Refining a minibinder against the antitoxin VapB45

An arginine on a loop of the archaeal antitoxin VapB45 stood out in this binding site, offering both a positive charge for pairing and a long side chain for packing. An 80-residue helical minibinder was modelled against it and the surrounding surface.

Target sequence: MRTVLSEDYLIVSDPAICGGKPVVRGTRVPVQYILELWERGYSVEDIHEQYPTVPKEIIKKVIEYLAENKVFKITQ

Starting binder sequence: MDKEKVRELIEKLENAINNDDAKAVKEAFEELEEVVEDDPEMAVDAMMAVYYAKYASGPLREEDKGYFEDRLEDIKELLQ

Folding the sequences together gives this model.
Amino acid sequence: MRTVLSEDYLIVSDPAICGGKPVVRGTRVPVQYILELWERGYSVEDIHEQYPTVPKEIIKKVIEYLAENKVFKITQ
Amino acid sequence: MDKEKVRELIEKLENAINNDDAKAVKEAFEELEEVVEDDPEMAVDAMMAVYYAKYASGPLREEDKGYFEDRLEDIKELLQ
């Protein structure tokens, strides 16, 4: 059963996807990977090129949510 | 949100998918996105479907049908 992890509904956990790791809704892309690229200085455009199934607009919103809300921490 | 219109669009989408009508699928998801825009969770599913339809060119492959059907299933569950 899918669980919504963010107030904007863009981050979800589904046991069938990546072992339940938080992913971008509608994709198999772990949110942790987007955050790691962003923290290393990659632009939204660079991240989108790496994960083309995630629209640029969604990448921006995920990053904004994570930066503003410290409730969601992914440690692997 | 107009739930009767949403149900109508779901049936339209199911028929378009079954008929391999990629143009009708894209157009119906675009209409659905407008109808559900005041429900932020449904709006995400509809927006992702429109995005996929825009960049998945050519005839509907089985993978494409599965993607669109997954988006519809999520919206149907939220509608309940």
């Amino acid at each position: 059963m899918r669980t919504v992890l963010s107030e904007d509904y863009l981050i979800v956990s589904d046991p069938a996807i990546c072992g339940g790791k938080p992913v971008v809704r509608g994709t198999r892309v772990p949110v942790q990977y987007i955050l790691e690229l962003w923290e290393r200085g990659y632009s939204v455009e660079d991240i989108h090129e790496q994960y083309p199934t995630v629209p640029k607009e969604i990448i921006k919103k995920v990053i904004e949510y994570l930066a503003e809300n410290k409730v969601f921490k992914i440690t692997q | 949100m107009d739930k009767e219109k949403v149900r109508e669009l779901i049936e339209k989408l199911e028929n378009a998918i079954n008929n391999d009508d990629a143009k009708a699928v894209k157009e119906a998801f675009e209409e659905l996105e407008e109808v559900v825009e005041d429900d932020p969770e449904m709006a995400v599913d509809a927006m992702m479907a429109v995005y996929y339809a825009k960049y998945a060119s050519g005839p509907l492959r089985e993978e494409d049908k599965g993607y669109f059907e997954d988006r519809l299933e999520d919206i149907k569950e939220l509608l309940q």

All structures and effects on binding described here were computed, so they are plausible estimates and not measurements.

At the start, the arginine, target R25, formed salt bridges with E41 and D45 on the binder's third helix. That helix ran from target Y9 and L10 to a patch around target P55 and I58, while the fourth helix reached target G26 and R2. Each variant was compared with the parent, meaning the best design up to that point.

The first variant was V44E+F68Y+R71I. Binder V44 had rested against target L10 and R25, R71 had grazed target G26, and F68 had no stable contact. The variant was predicted to bind far less tightly than the parent. It could not be placed reliably on the target, perhaps because glutamate brought a charge against nonpolar L10.

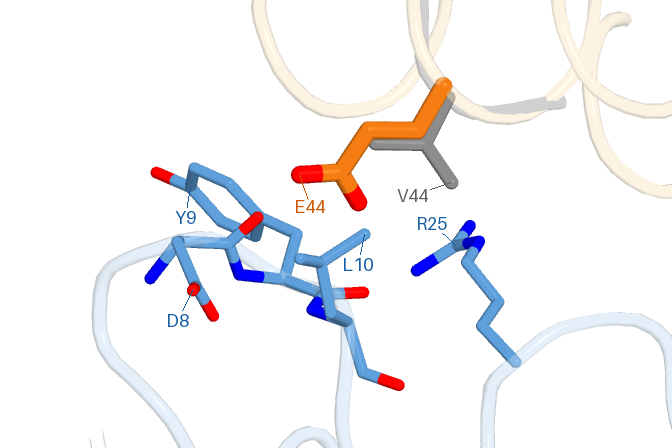
V44E is overlaid on the parent's pose near target Y9, L10 and R25, with the old side chain gray, the new one orange and target residues blue. In every panel, a dashed line is a polar contact in that particular model; only those that persist from model to model count as bonds in the text.

In E62P+R71M+D74F, the main contact at stake was the salt bridge from binder D74 to target R2; R71 only brushed target G26, and E62 had no partner. Predicted binding got better, and this variant became the parent. F74 lay against R2, which gained a salt bridge to binder D45, while P62 and M71 made no lasting contact. An aromatic ring can pack well against arginine, so R2 may have benefited from having both a ring and an acid nearby.

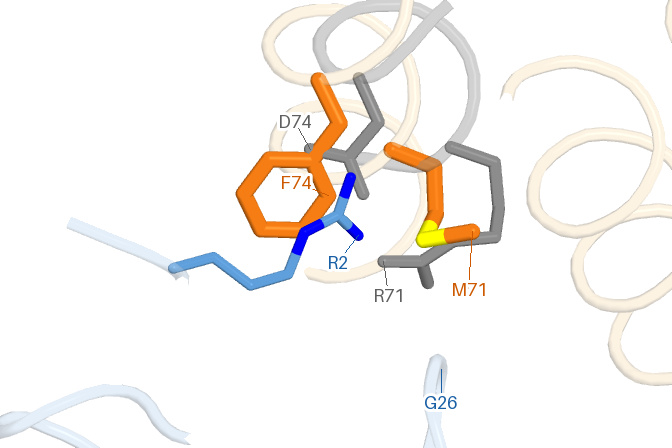
D74F and R71M are shown with target R2 and G26.

E41Q+F74I altered binder E41, which touched target Y9 and paired with R25, and the new ring beside target R2. Once the binder took on these substitutions, its modelled engagement was severely impaired. No dependable complex emerged. Glutamine lacks the charge and isoleucine the flat face, so the hold on either arginine could have suffered.

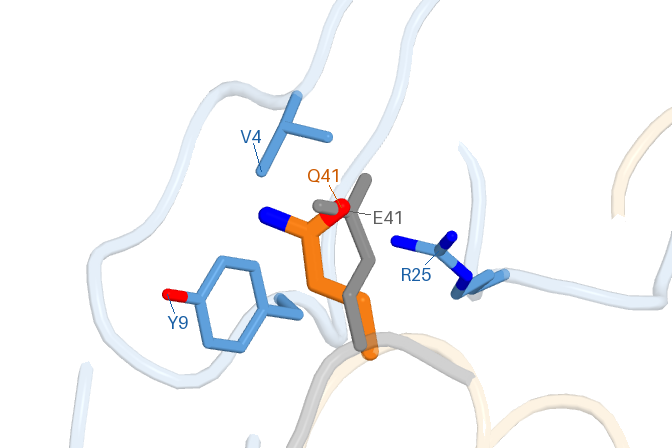
E41Q is overlaid on the parent's pose near target V4, Y9 and R25.

G58D+F74D changed a binder loop glycine with no target contact and returned the phenylalanine on target R2 to aspartate. This variant was expected to bind worse. D74 recovered its salt bridge with R2, but binder D45 lost its own. The reversal suggested that F74 had contributed to the earlier gain, although G58D could also have carried a cost.

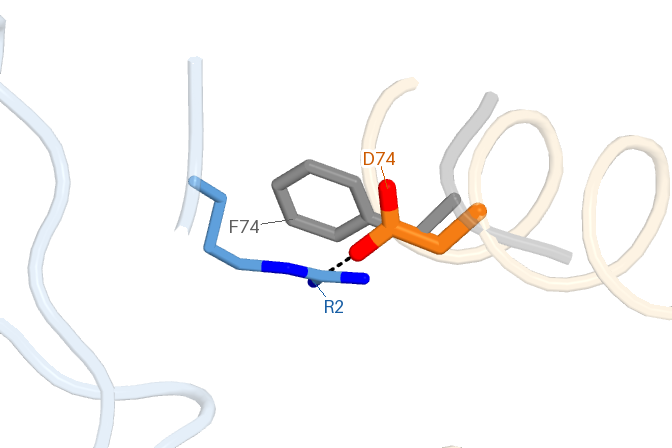
F74D is shown beside target R2.

E41K+D45P+F74Y replaced the binder acids paired with target R25, of which D45 also reached R2, along with the ring on R2. In their presence, computed binding appeared greatly diminished. The binder had no well-defined position. Lysine would be likely to repel arginine, and proline both removes a charge and tends to disrupt a helix.

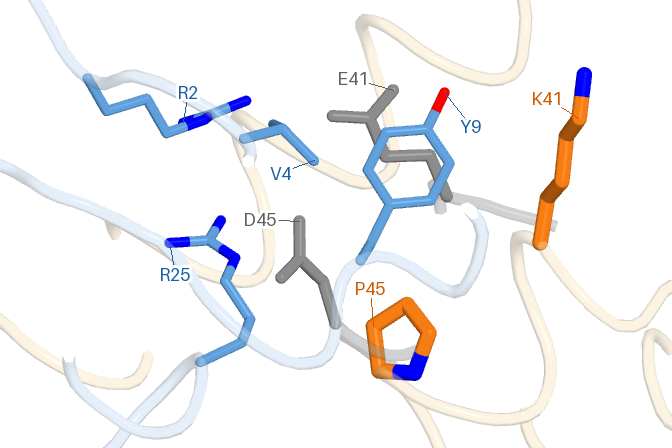
E41K and D45P are shown with target R2, V4, Y9 and R25.

P40M+D45S changed binder P40, which lay against target Y9, and the aspartate shared by target R2 and R25. The variant was predicted to bind much less tightly than the parent. Its placement was uncertain. Serine could not replace the salt bridges, and losing proline may have altered the start of the third helix.

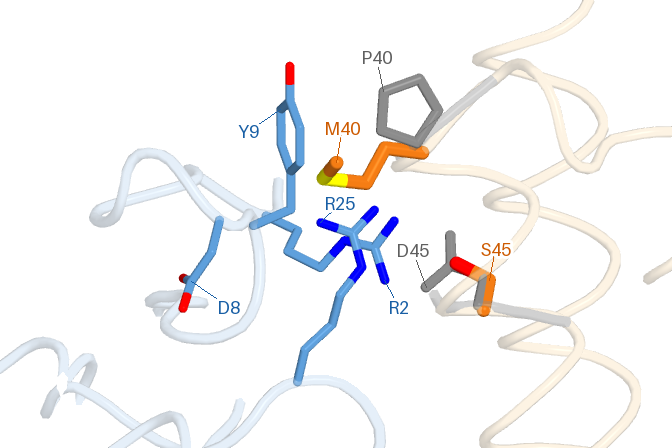
P40M and D45S are overlaid on the parent's pose near target R2, Y9 and R25.

M48L+G58D+F74N involved binder M48 on target P55, the noncontacting loop glycine and the ring on target R2. When it came to this combination, predicted binding got far worse. No convincing arrangement was found. Branched leucine may have fitted less well than flexible methionine, but the loss of the ring was an equally available explanation.

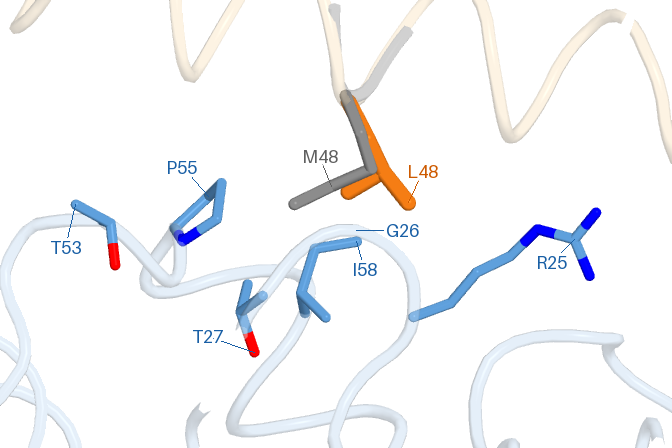
M48L is shown among target G26, T27, P55 and I58.

D39E+V44L lengthened a binder loop residue that had no stable contact and the valine against target L10 and R25. With these substitutions, modelled engagement was enhanced, and both were carried forward. L44 kept the valine's partners and also reached target Y9, whereas E39 remained without one. Fuller packing by leucine was the likelier cause, although the two changes were not tested apart.

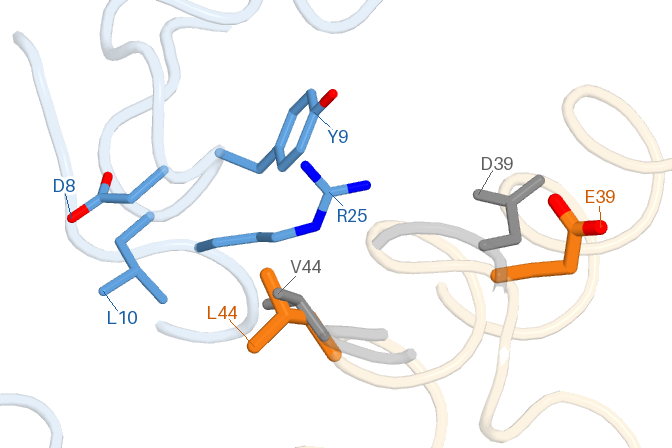
V44L and D39E are shown with target D8, Y9, L10 and R25.

P40V+M48L replaced the binder proline on target Y9 and the methionine that now touched target G26 as well as P55. This variant was expected to bind far worse. It lacked a credible position on the target. Both replacements were nonpolar, which suggested that shape mattered at one or both sites.

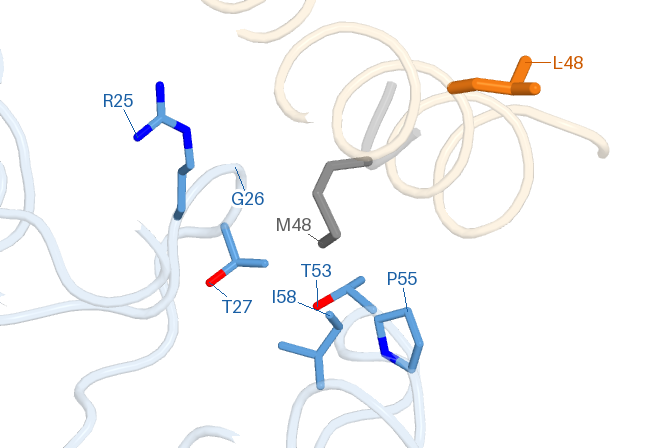
M48L is overlaid on the parent's pose near target G26, T27, P55 and I58.

D45Q+M48E neutralized the binder aspartate paired with target R2 and R25 and put an acid in place of the methionine on G26 and P55. In the presence of this pair, computed binding appeared sharply diminished. No contacts could be assigned with confidence. Net charge was unchanged, but the acid had moved to a site that probably offered it poorer compensation.

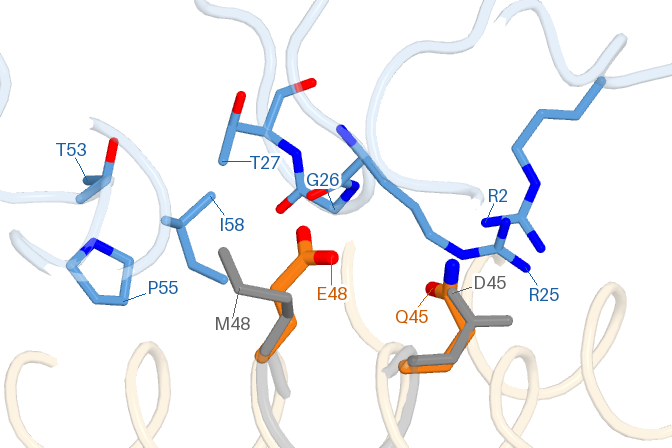
M48E and D45Q are overlaid on the parent's pose near target R2, R25, G26 and P55.

Next came L44E+Y51F+A53V. Binder L44 had touched target Y9, L10 and R25, Y51 had hydrogen-bonded to the target P52 backbone while resting on T53 and P55, and A53 had no partner. The variant was predicted to bind far less tightly. No reliable complex formed in the model. Glutamate again replaced a nonpolar packing residue, and phenylalanine lacked the tyrosine hydroxyl; either could have been responsible.

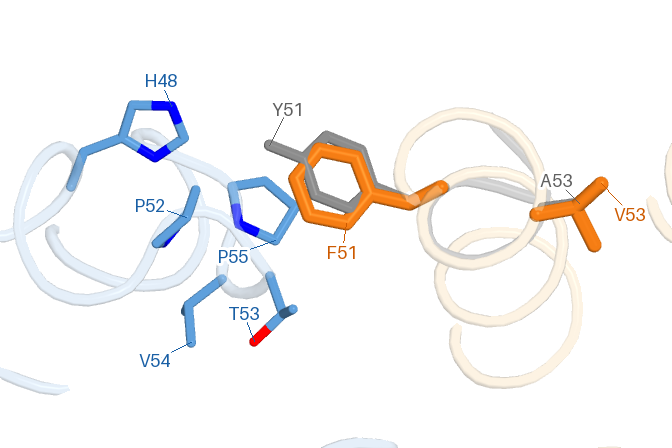
Y51F and A53V are overlaid on the parent's pose near target P52, T53 and P55.

Y55E+F74N+I75L changed binder Y55, which skimmed target P52, F74 on target R2, and I75, which had no stable contact. Here predicted binding got much worse. The binder's position was left unresolved. Exchanging aromatic rings for smaller polar groups may have removed useful packing surface.

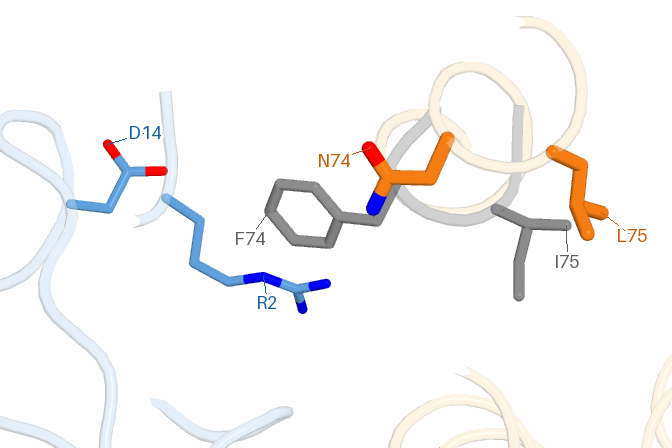
F74N and I75L are overlaid on the parent's pose near target R2 and D14.

L44I+Y67R reshaped the binder leucine on target Y9, L10 and R25 and replaced Y67, which lay on target G26 and hydrogen-bonded to its backbone. When the binder took on both, its modelled engagement was badly impaired. It found no settled orientation. Isoleucine branches closer to the backbone and may have packed differently, while the new arginine may have been unwelcome near target R25.

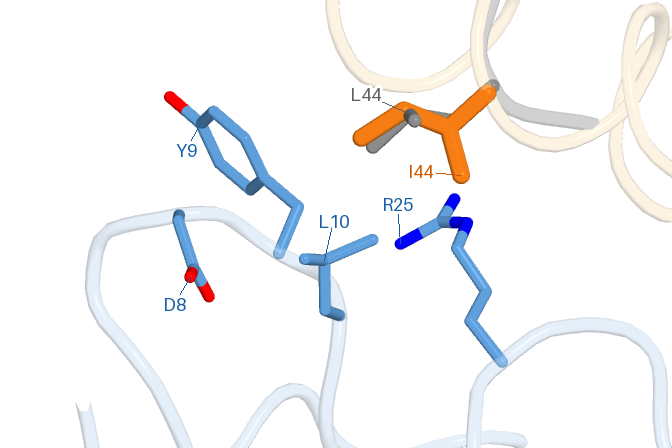
L44I is overlaid on the parent's pose near target Y9, L10 and R25.

K12L+Y51E+F74D altered a noncontacting lysine in the binder's first helix, the tyrosine on target P52, T53 and P55, and the ring on target R2. This variant was expected to bind far worse. Its contacts could not be trusted. F74D had earlier accompanied a milder loss, so suspicion fell on Y51E, though the parent and the companion substitutions differed.

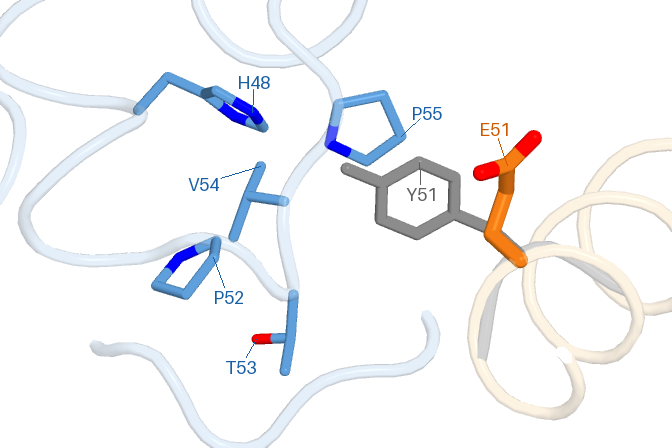
Y51E is overlaid on the parent's pose near target H48, P52, T53 and P55.

L44W+M48Y enlarged the binder leucine on target Y9, L10 and R25 and the methionine on G26 and P55. With these rings present, computed binding appeared greatly diminished. No clear binding mode remained. The two positions were about a helical turn apart, and their added bulk may have held the helix away from the target.

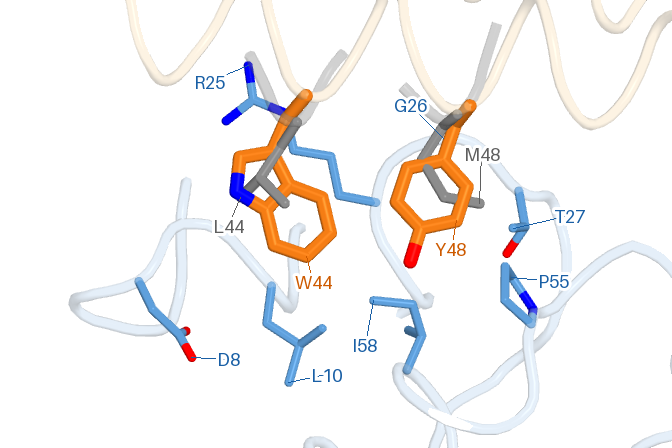
M48Y and L44W are shown with target L10, R25, G26 and P55.

E41Q+F74L replaced the binder glutamate on target Y9 and R25 and the phenylalanine on R2. The variant was predicted to bind much less tightly than the parent. It could not be positioned with any certainty. The result echoed E41Q+F74I, but both variants removed a charge and a ring together, so neither showed which mattered more.

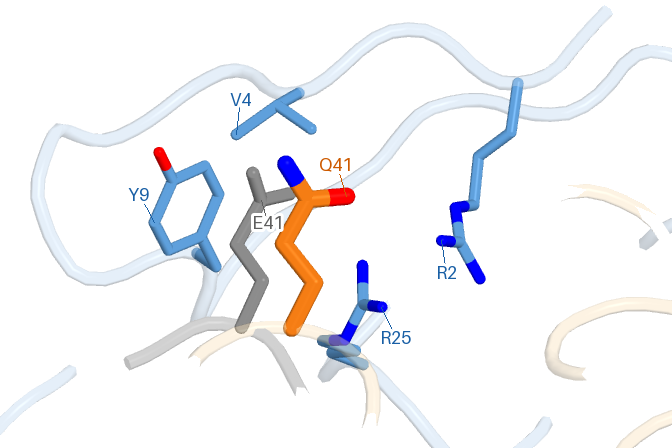
E41Q is shown with target R2, V4, Y9 and R25.

M47F+K54G changed binder M47, which touched target I58, and K54, which had no stable contact. When it came to this pair, predicted binding got better, and the variant became the parent. F47 covered target P55 as well as I58, and binder Y55 gained packing against target T53. G54 had no partner. The broader ring probably suited this nonpolar patch, although removing the lysine might also have helped its neighbor settle.

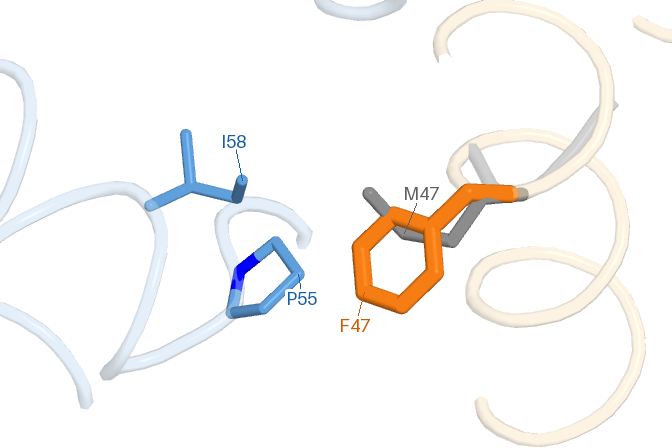
M47F is shown with target P55 and I58.

F47Y+L78Y added a hydroxyl to the binder ring on target P55 and I58 and replaced L78, which lightly touched target R2 and R25. With both substitutions, modelled engagement was strongly impaired. Yet Y47 kept the same packing partners, and Y78 hydrogen-bonded to both arginines. The contacts did not explain the loss; a hydroxyl in nonpolar surroundings was one possible cost.

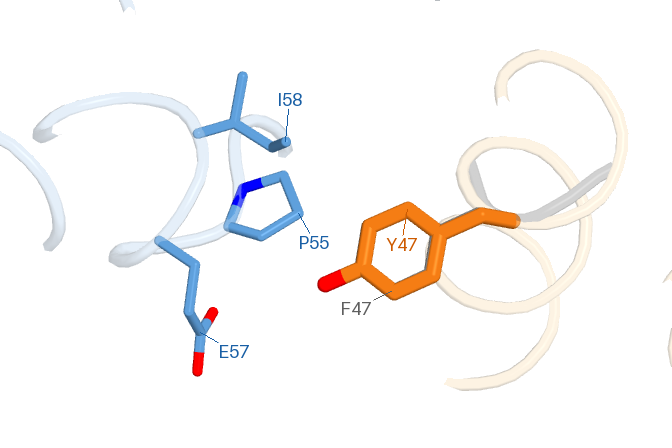
F47Y is shown with target P55, E57 and I58.

E41W+M71Y replaced the binder glutamate on target Y9 and R25 and the methionine that by now rested on target G26. This variant was expected to bind far worse. No trustworthy interface was obtained. Tryptophan could not keep the salt bridge, and either large ring may have crowded the target's loops.

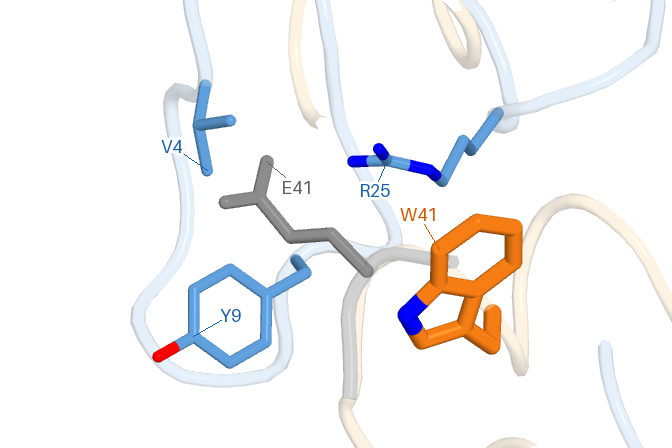
E41W is overlaid on the parent's pose near target V4, Y9 and R25.

The best design overall therefore carried D39E+V44L+M47F+K54G+E62P+R71M+D74F. It was predicted to bind far better than the starting binder, with a confidently modelled interface.

Final binder sequence: MDKEKVRELIEKLENAINNDDAKAVKEAFEELEEVVEDEPEMALDAFMAVYYAGYASGPLRPEDKGYFEDMLEFIKELLQ

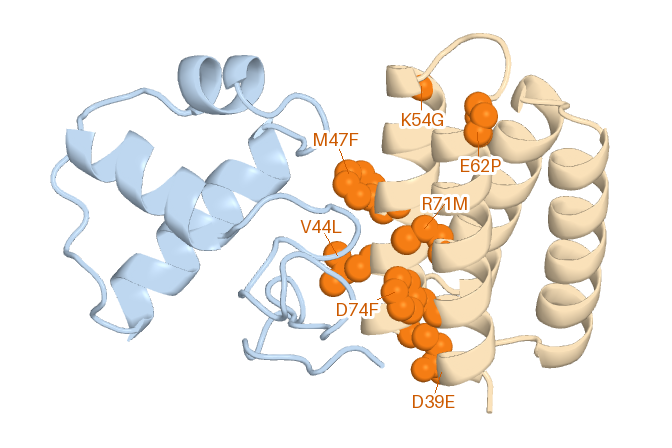
The whole final complex is shown with the target pale blue, the binder pale orange and the side chains that differ from the start as orange spheres.

The predictions favored a binder that met target R25 with acids at positions 41 and 45, the latter also pairing with target R2 beside binder F74. Around these charges they favored closely fitted nonpolar side chains: binder P40 and L44 at target Y9 and its surroundings, F47 on target P55 and I58, and M48 and M71 at target G26. Binder Y51 and Y67 supplied hydrogen bonds to the target backbone at P52 and G26, with Y51 also reaching target H48 and Y55 packing on target P52 and T53.

Because substitutions always came in groups, each preference remained an inference. Taken together, the predictions argued against removing the acids at binder positions 41 and 45, placing acids at 44, 48 or 51, giving up the interface tyrosines, or crowding 44 and 48 with rings. They favored modest extensions of nonpolar packing that left the salt bridges to target R25 intact.